Researcher: A tryptophan stands out among the helices of this site on the SAV-6107-like HEPN domain-containing protein from an Actinomycetes bacterium. The binder is a 64-residue minibinder.

Target: MSSLTAGLLVEAHGLLAYSDAATAGLWPRAAALLARQALEQGLNDFWQVRAPGVEKGTRRSQMLCLRSYADEQLAEEANHTWTALSRACHHHAYELSPTASELKRWMRSVTDVVDSLETNGGKRRSPA

Starting binder: GTTVLRTFRFIYTDSDGRTATGTYRRPVDPDEADKPPRTLRLTIHDDDDDDDDVQTITIEEIPP

This is the structural model for those sequences.
């Protein structure tokens, strides 16, 4: 896991575990944003090794391409986690905030996805 | 003892333009504790949306 990706997750965990009551309204969005950025950085690192240029496309196109460059379960987990974090980043004040347990699960999933991408990304080309 | 806590400030702006600030403290490992304080700045654009769906976060380590 790159130092940037790991650093983003460390700050997300800090917000989750140590934020004070004055930040209670927005810390879940901030944590979700940091976690989503960590996932996106892990994807960028994967693409720079496996298929340079894919990281310049939309996230939707990257998730579609990932089905060709990683196993289906990994690609589905990456897309599911990204979608959950994106929804959490955009929740409105009248919507329920994500819980600490949900954020912890999503951050664990980001770690697992990024680690799996690094394991599966040893080759520069993938048969489609 | 061996645990070092550092204080961080964040400034967060959501996609609706709402801004909040706050602080948090987290442990740092010994190697991180020896480094100078740093700032992290992120601007996030949603790839499938217009430019007005921008979120930002700045995290600044407050020196001890």
């Amino acid at each position: 896991m790159s130092s940037l990706t790991a650093g983003l997750l460390v700050e997300a965990h800090g917000l989750l575990a140590y934020s004070d009551a004055a930040t209670a309204g927005l810390w879940p969005r901030a944590a979700a944003l940091l976690a989503r950025q960590a996932l996106e950085q892990g994807l960028n690192d994967f693409w720079q090794v496996r298929a340079p240029g894919v990281e310049k496309g939309t996230r939707r196109s990257q998730m579609l391409c990932l089905r060709s460059y990683a196993d289906e379960q990994l690609a589905e987990e990456a897309n599911h986690t990204w979608t959950a974090l994106s929804r959490a980043c955009h929740h409105h004040a009248y919507e329920l905030s994500p819980t600490a347990s949900e954020l912890k699960r999503w951050m664990r999933s980001v770690t697992d996805v990024v680690d799996s991408l690094e394991t599966n990304g040893g080759k520069r080309r993938s048969p489609a | 003892g061996t645990t070092v806590l550092r204080t961080f400030r964040f400034i967060y702006t959501d996609s609706d333009g709402r801004t909040a600030t706050g602080t948090y403290r987290r442990p740092v490992d010994p190697d991180e504790a020896d480094k100078p304080p740093r700032t992290l700045r992120l601007t996030i654009h949603d790839d499938d949306d217009d430019d007005d769906d921008v979120q930002t976060i700045t995290i600044e380590e407050i020196p001890p």

Modeller: That tryptophan is the target's W27, and the binder faces those helices with four strands. All structures and outcomes here come from prediction, so real binding may differ.

Researcher: What do the binder edits Y12D, Y24R, L40F and D47E do together?

Modeller: The calculation strongly disfavors them, and no reliable complex emerges. In the starting design, our incumbent, Y12 lies against target L26, R29, A30 and L33, while Y24 covers target G14, L15 and S19 and hydrogen-bonds to E11. Putting charges on these partly nonpolar patches is probably costly, though no edit is isolated.

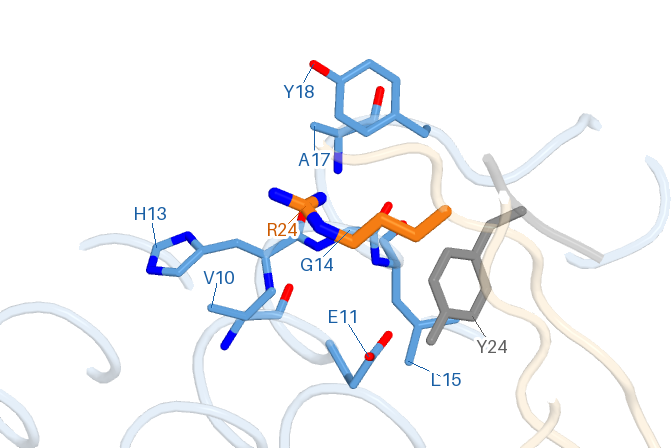
Y24R is laid onto the earlier pose near target E11, L15 and Y18, with the old side chain gray, the new one orange and the target blue. These views use one predicted model apiece and draw its polar contacts as dashes; the description keeps to bonds found in a majority of the models.

Researcher: What about T19L, on the second strand?

Modeller: Predicted affinity is essentially unchanged. Either side chain only grazes target L26, so the incumbent stays.

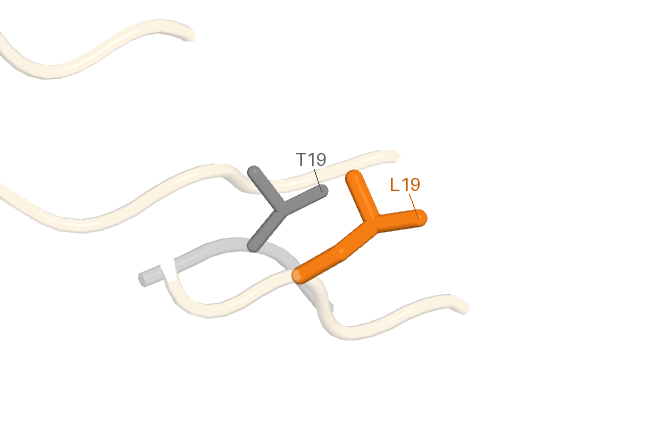
T19L is shown with no target residue close enough to draw.

Researcher: And D14Y with L42I?

Modeller: The pair is predicted to be tolerated, without gain, and is not kept. Tyrosine gives up the salt bridge from binder D14 to target R29, while isoleucine holds target Q37 and also reaches L8. Either the bridge matters little or the effects cancel.

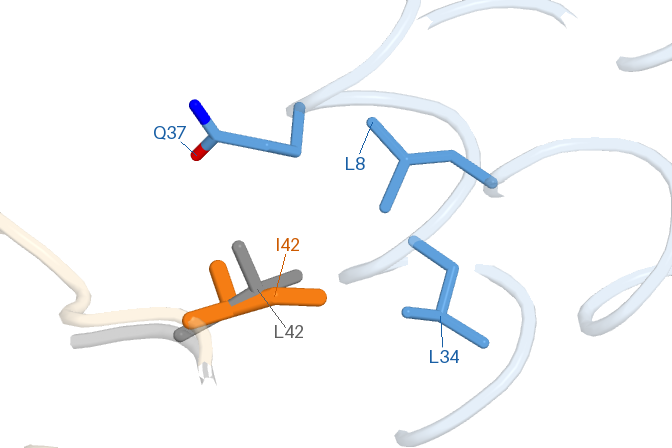
L42I is shown with target L8, L34 and Q37.

Researcher: How do F10E, D16G, A20S and L40I fare?

Modeller: They are predicted to be very damaging, leaving the binder's placement uncertain. Binder F10 rests on target L15 and T23, and binder A20 on target L26. Polar replacements, especially a charged one, may suit those surfaces poorly, but the other edits could contribute.

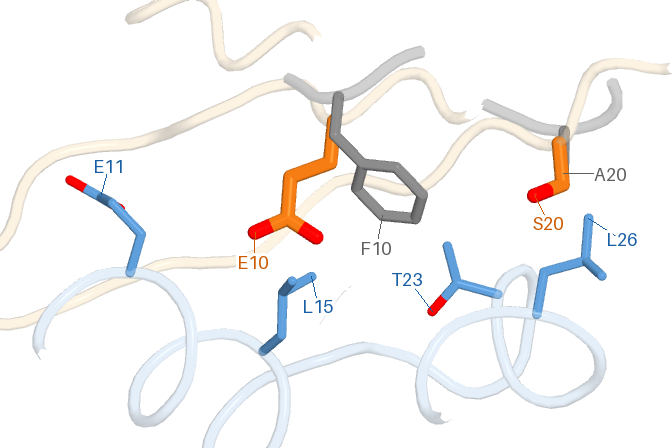
F10E and A20S are overlaid on the earlier pose beside target L15, T23 and L26.

Researcher: What does I44V do in the third strand?

Modeller: Predicted affinity is higher, making this the incumbent. Valine keeps isoleucine's contacts with target L33 and Q37, and binder L40 now meets target L8. Removing a carbon may let the strand settle, though that L8 contact also appears with T19L, to no benefit.

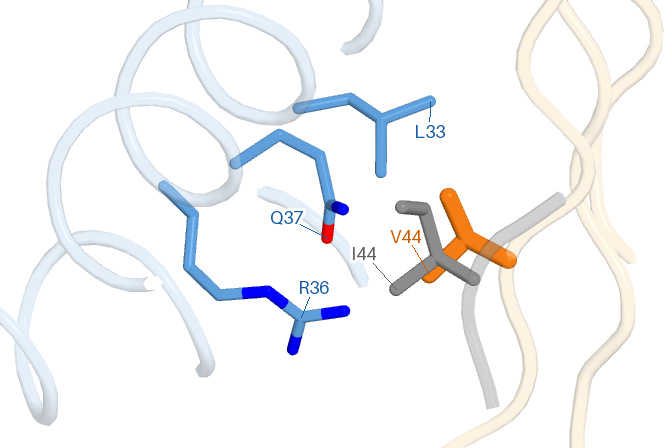
I44V is shown with target L33, R36 and Q37.

Researcher: On that background, V4L and F10A?

Modeller: The calculation favors this mutant, and both edits carry forward. Position 4 has no lasting target contact. At binder position 10, alanine leaves target L15 and T23 and meets W27. A small nonpolar group plausibly makes room for the tryptophan without burying a charge as glutamate would, although V4L may share the credit.

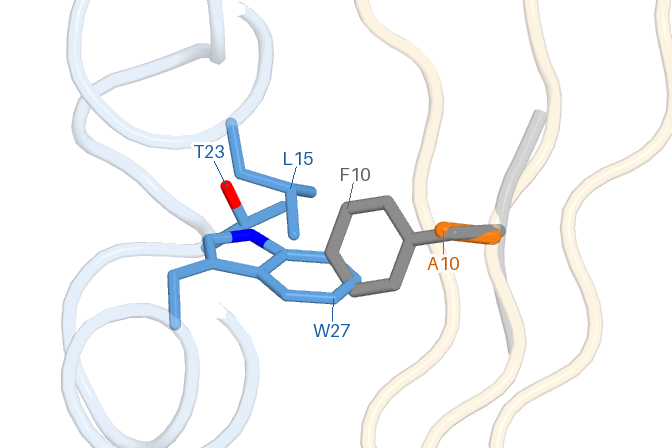
F10A is shown with target L15, T23 and W27.

Researcher: Next, S15T, R25S, D53E and I57L?

Modeller: Predicted affinity is lower. The first three positions are peripheral, and leucine at 57 still meets target L34. Binder Q55 loses target L33, but that also happens in a tolerated mutant, so the contacts leave the decline unexplained.

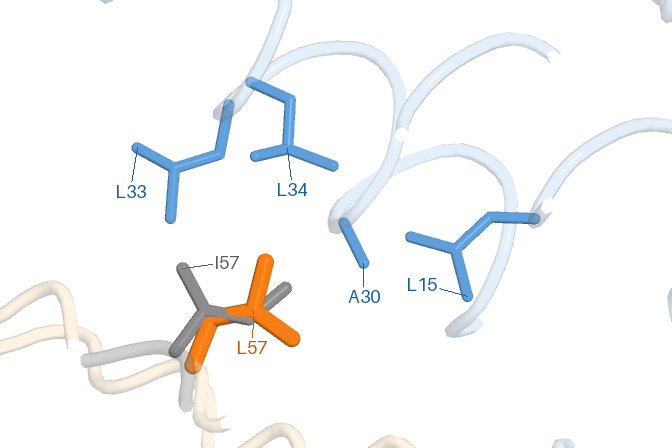
I57L is shown with target L15, A30, L33 and L34.

Researcher: What of the loop edits D16E and D53V?

Modeller: They are predicted to be tolerated, and the incumbent stands. The longer glutamate hydrogen-bonds to target H92, while valine loses a faint touch on target H90. A new bond at an exposed edge may gain little over bonding to water.

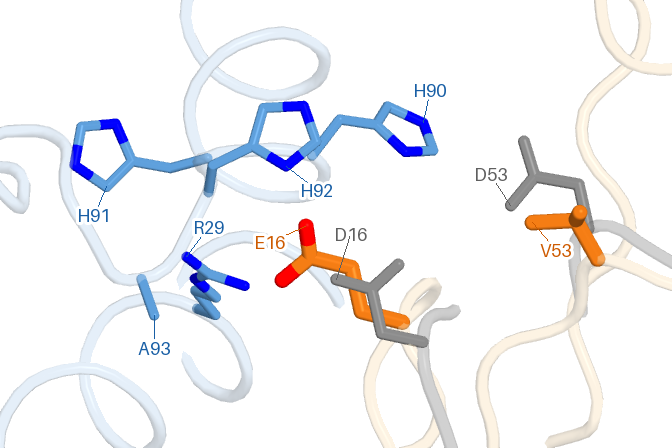
D16E and D53V are shown with target R29, H90, H91 and H92.

Researcher: And Y12R, G22Y, R25E and D47A?

Modeller: These are heavily disfavored by the calculation, with no dependable binding arrangement. Binder Y12 again trades its ring for a charge, this time a positive one beside target R29. Tyrosine at 22 could also crowd target W27, so the cause stays open.

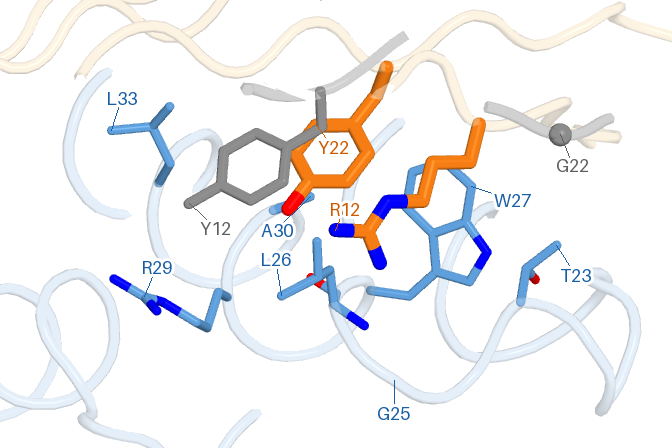
Y12R and G22Y are placed on the earlier pose near target L26, W27, R29 and A30.

Researcher: What does Y24E do alone?

Modeller: It is predicted to be damaging. Glutamate keeps target Y18, adding a hydrogen bond through its own backbone, but loses target G14, L15 and S19 and the bond to E11. Binder R26 and P27 also slip off target Y18. The tyrosine ring seems to seat this whole stretch.

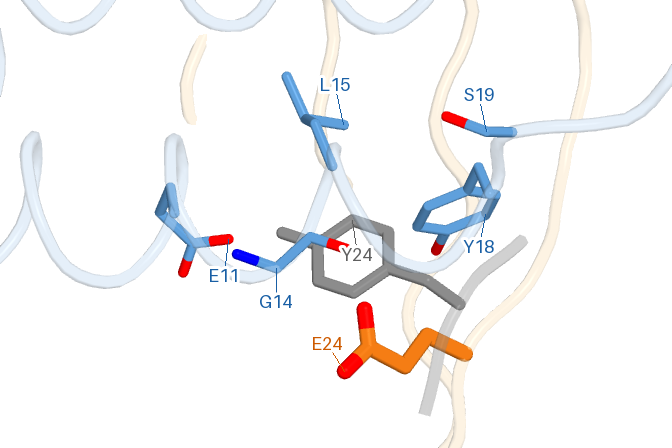
Y24E is shown with target E11, G14, L15, Y18 and S19.

Researcher: How about S15D, G22L, D53V and I62L?

Modeller: The set is predicted to be advantageous and becomes the incumbent. Where serine only brushes target H90, aspartate lies against H90 and H91 and hydrogen-bonds to H91, including its backbone. Leucine at 22 fills space that glycine leaves beside target S19 and W27, and binder Y12 and A20 now reach W27 too. Positions 53 and 62 make no lasting contact, so S15D and G22L are the likely contributors, though neither is isolated. The gain comes despite binder Y24 losing its bond to target E11.

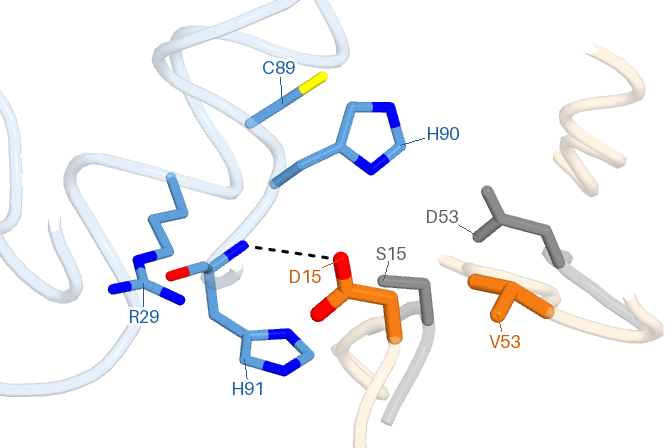
S15D and D53V are shown with target R29, C89, H90 and H91.

Researcher: From there, F8P, D14E, Y24F and D48E?

Modeller: Predicted affinity is far lower, and the complex is no longer well defined. Proline removes a backbone hydrogen-bond donor from the first strand and may disrupt the sheet. Binder D14 also lengthens beside target L26. Phenylalanine keeps the ring at 24, and this mutant cannot show whether the hydroxyl matters.

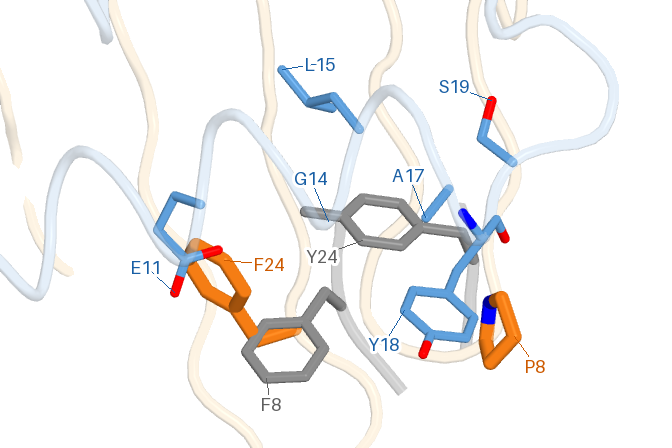
Y24F and F8P are superimposed on the earlier pose near target E11, L15 and Y18.

Researcher: What happens with P27L?

Modeller: The calculation disfavors it. Binder P27 sits against target Y18, whereas leucine finds no stable partner. Proline's rigid ring often stacks well on aromatics, which may be what is lost. Binder Y24 regains its bond to target E11, without rescuing the mutant.

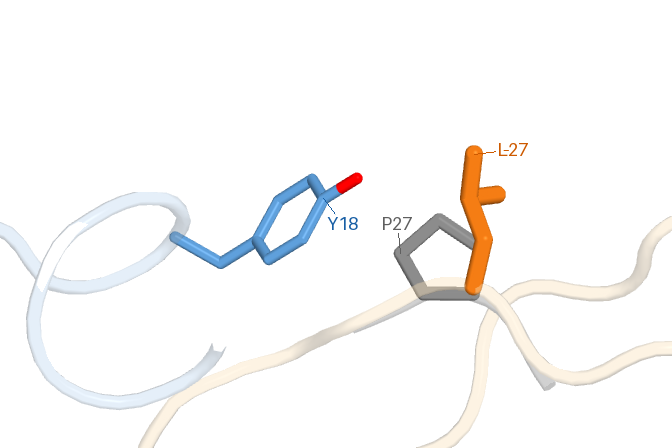
P27L is shown with target Y18.

Researcher: And Y24H?

Modeller: Predicted affinity falls. Histidine retains only target Y18, giving up G14, L15 and S19, and binder P27 loses Y18 too. Like glutamate, this smaller, more polar ring apparently cannot span the patch.

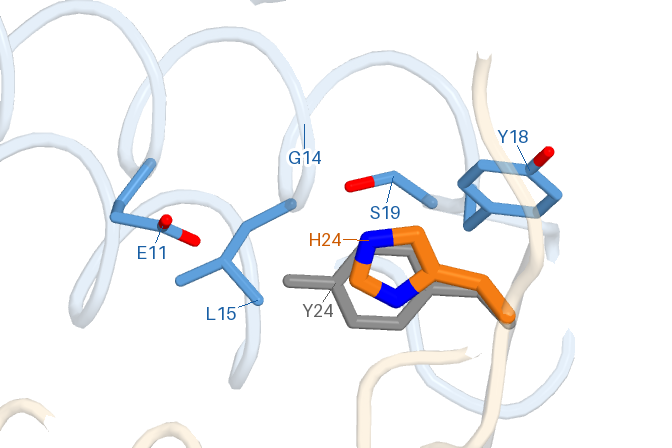
Y24H is shown with target E11, G14, L15, Y18 and S19.

Researcher: What about the neighboring T23V?

Modeller: It is predicted to be tolerated, and is not kept. Neither side chain engages the target here. Binder Y24 loses target G14 and S19 but retains L15 and Y18, hinting that those matter more.

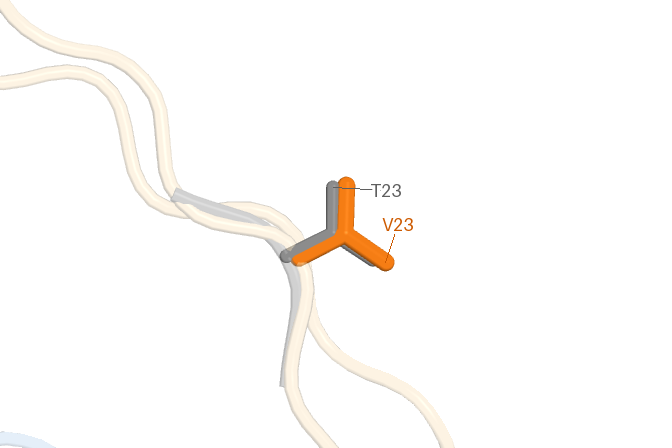
T23V is shown with no target residue within drawing range.

Researcher: How do F8R, L42T, I57M and I59M fare?

Modeller: They are predicted to be severely damaging, and no trustworthy pose results. Binder L42, I57 and I59 meet target Q37, L34 and E11 respectively. Polar threonine and flexible methionines may loosen that row, and losing binder F8 could weaken the fold, but these effects cannot be separated.

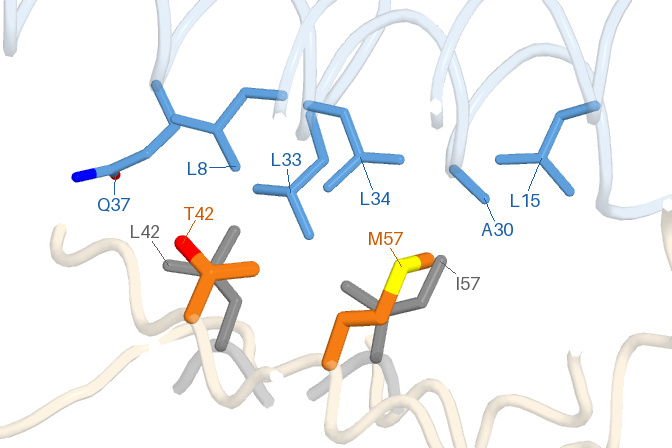
I57M and L42T are shown with target L8, L33, L34 and Q37.

Researcher: And T2P, near the binder's N terminus?

Modeller: The calculation is indifferent, so the incumbent remains. This loop position stays clear of the target with either residue.

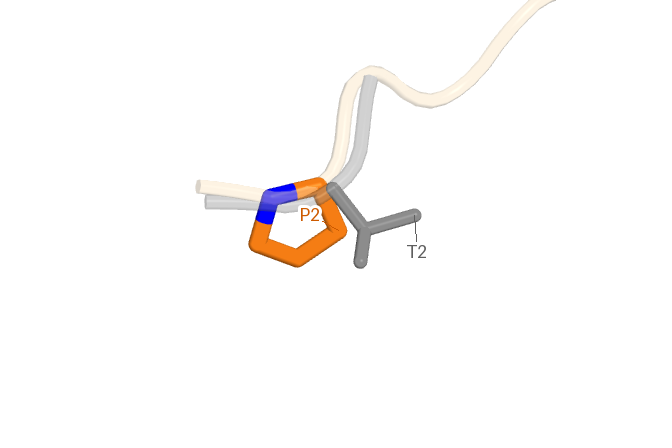
T2P is shown with no target residue near enough to include.

Researcher: What do D14E and D46M do?

Modeller: Predicted affinity drops sharply, with no convincing placement of the binder. Binder D46 forms a salt bridge with target R36 and a hydrogen bond with H90, and methionine can replace neither. That is the likelier cause, but D14E appears in another collapsed mutant and cannot be cleared.

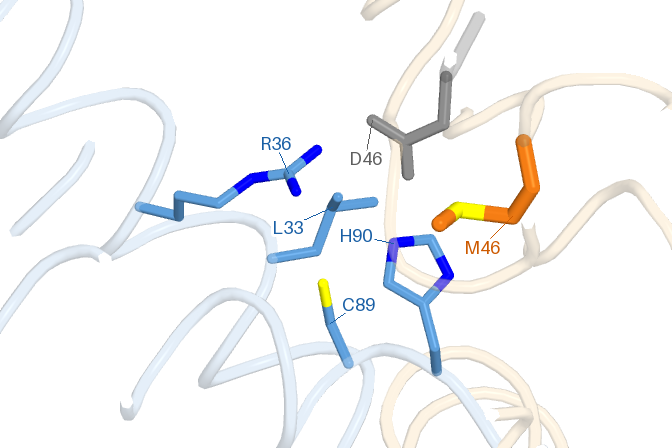
D46M is laid onto the earlier pose beside target L33, R36, C89 and H90.

Researcher: And D15P, A20Q, R26M and L42I?

Modeller: This mutant is strongly disfavored by the calculation. Proline at 15 loses the hydrogen bonds to target H91, methionine at 26 loses the salt bridge to target E11 and contact with Y18, and glutamine at 20 bonds to the backbone of target L26 but leaves W27. A new bridge from binder R38 to target E11 does not compensate. L42I is tolerated in an earlier mutant, so the other edits are likelier causes.

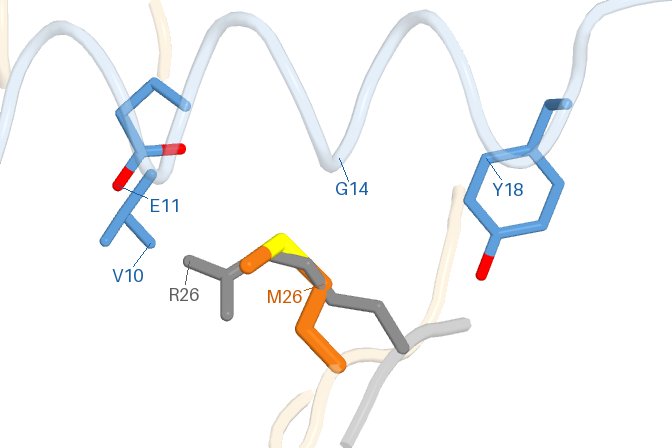
R26M is shown with target V10, E11, G14 and Y18.

Researcher: Which design comes out best overall?

Modeller: The incumbent with V4L, F10A, S15D, G22L, I44V, D53V and I62L. Its predicted affinity is much higher than the start's, and its interface is modelled with confidence.

Final binder: GTTLLRTFRAIYTDDDGRTATLTYRRPVDPDEADKPPRTLRLTVHDDDDDDDVVQTITIEELPP

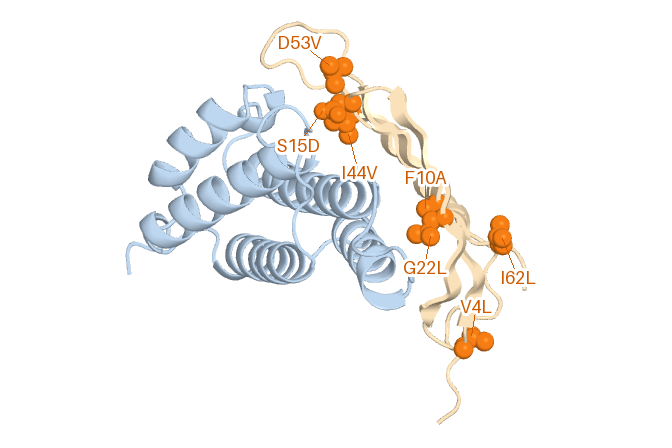
The final complex shows the target in pale blue and the binder in pale orange, with side chains that differ from the start as orange spheres.

Researcher: So what does this target want from a binder?

Modeller: The predictions favor a nonpolar cradle around target L26 and W27, built from small binder A10 and A20, aromatic Y12 and aliphatic L22. They favor tyrosine at binder 24 over target L15 and Y18, with proline at 27 against Y18; single edits support both. Binder L40, L42, V44, I57 and I59 add aliphatic cover along target L8, E11, L33, L34 and Q37, with valine preferred over isoleucine at 44.

At the rim, the favored design pairs binder D15 with target H91, binder D46 with target R36 and H90, and binder R26 with target E11, though the evidence comes from combined edits. The predictions argue against smaller polar residues at binder 24 and, less certainly, against charges at 10 or 12, proline within the first strand, and removing those rim partners.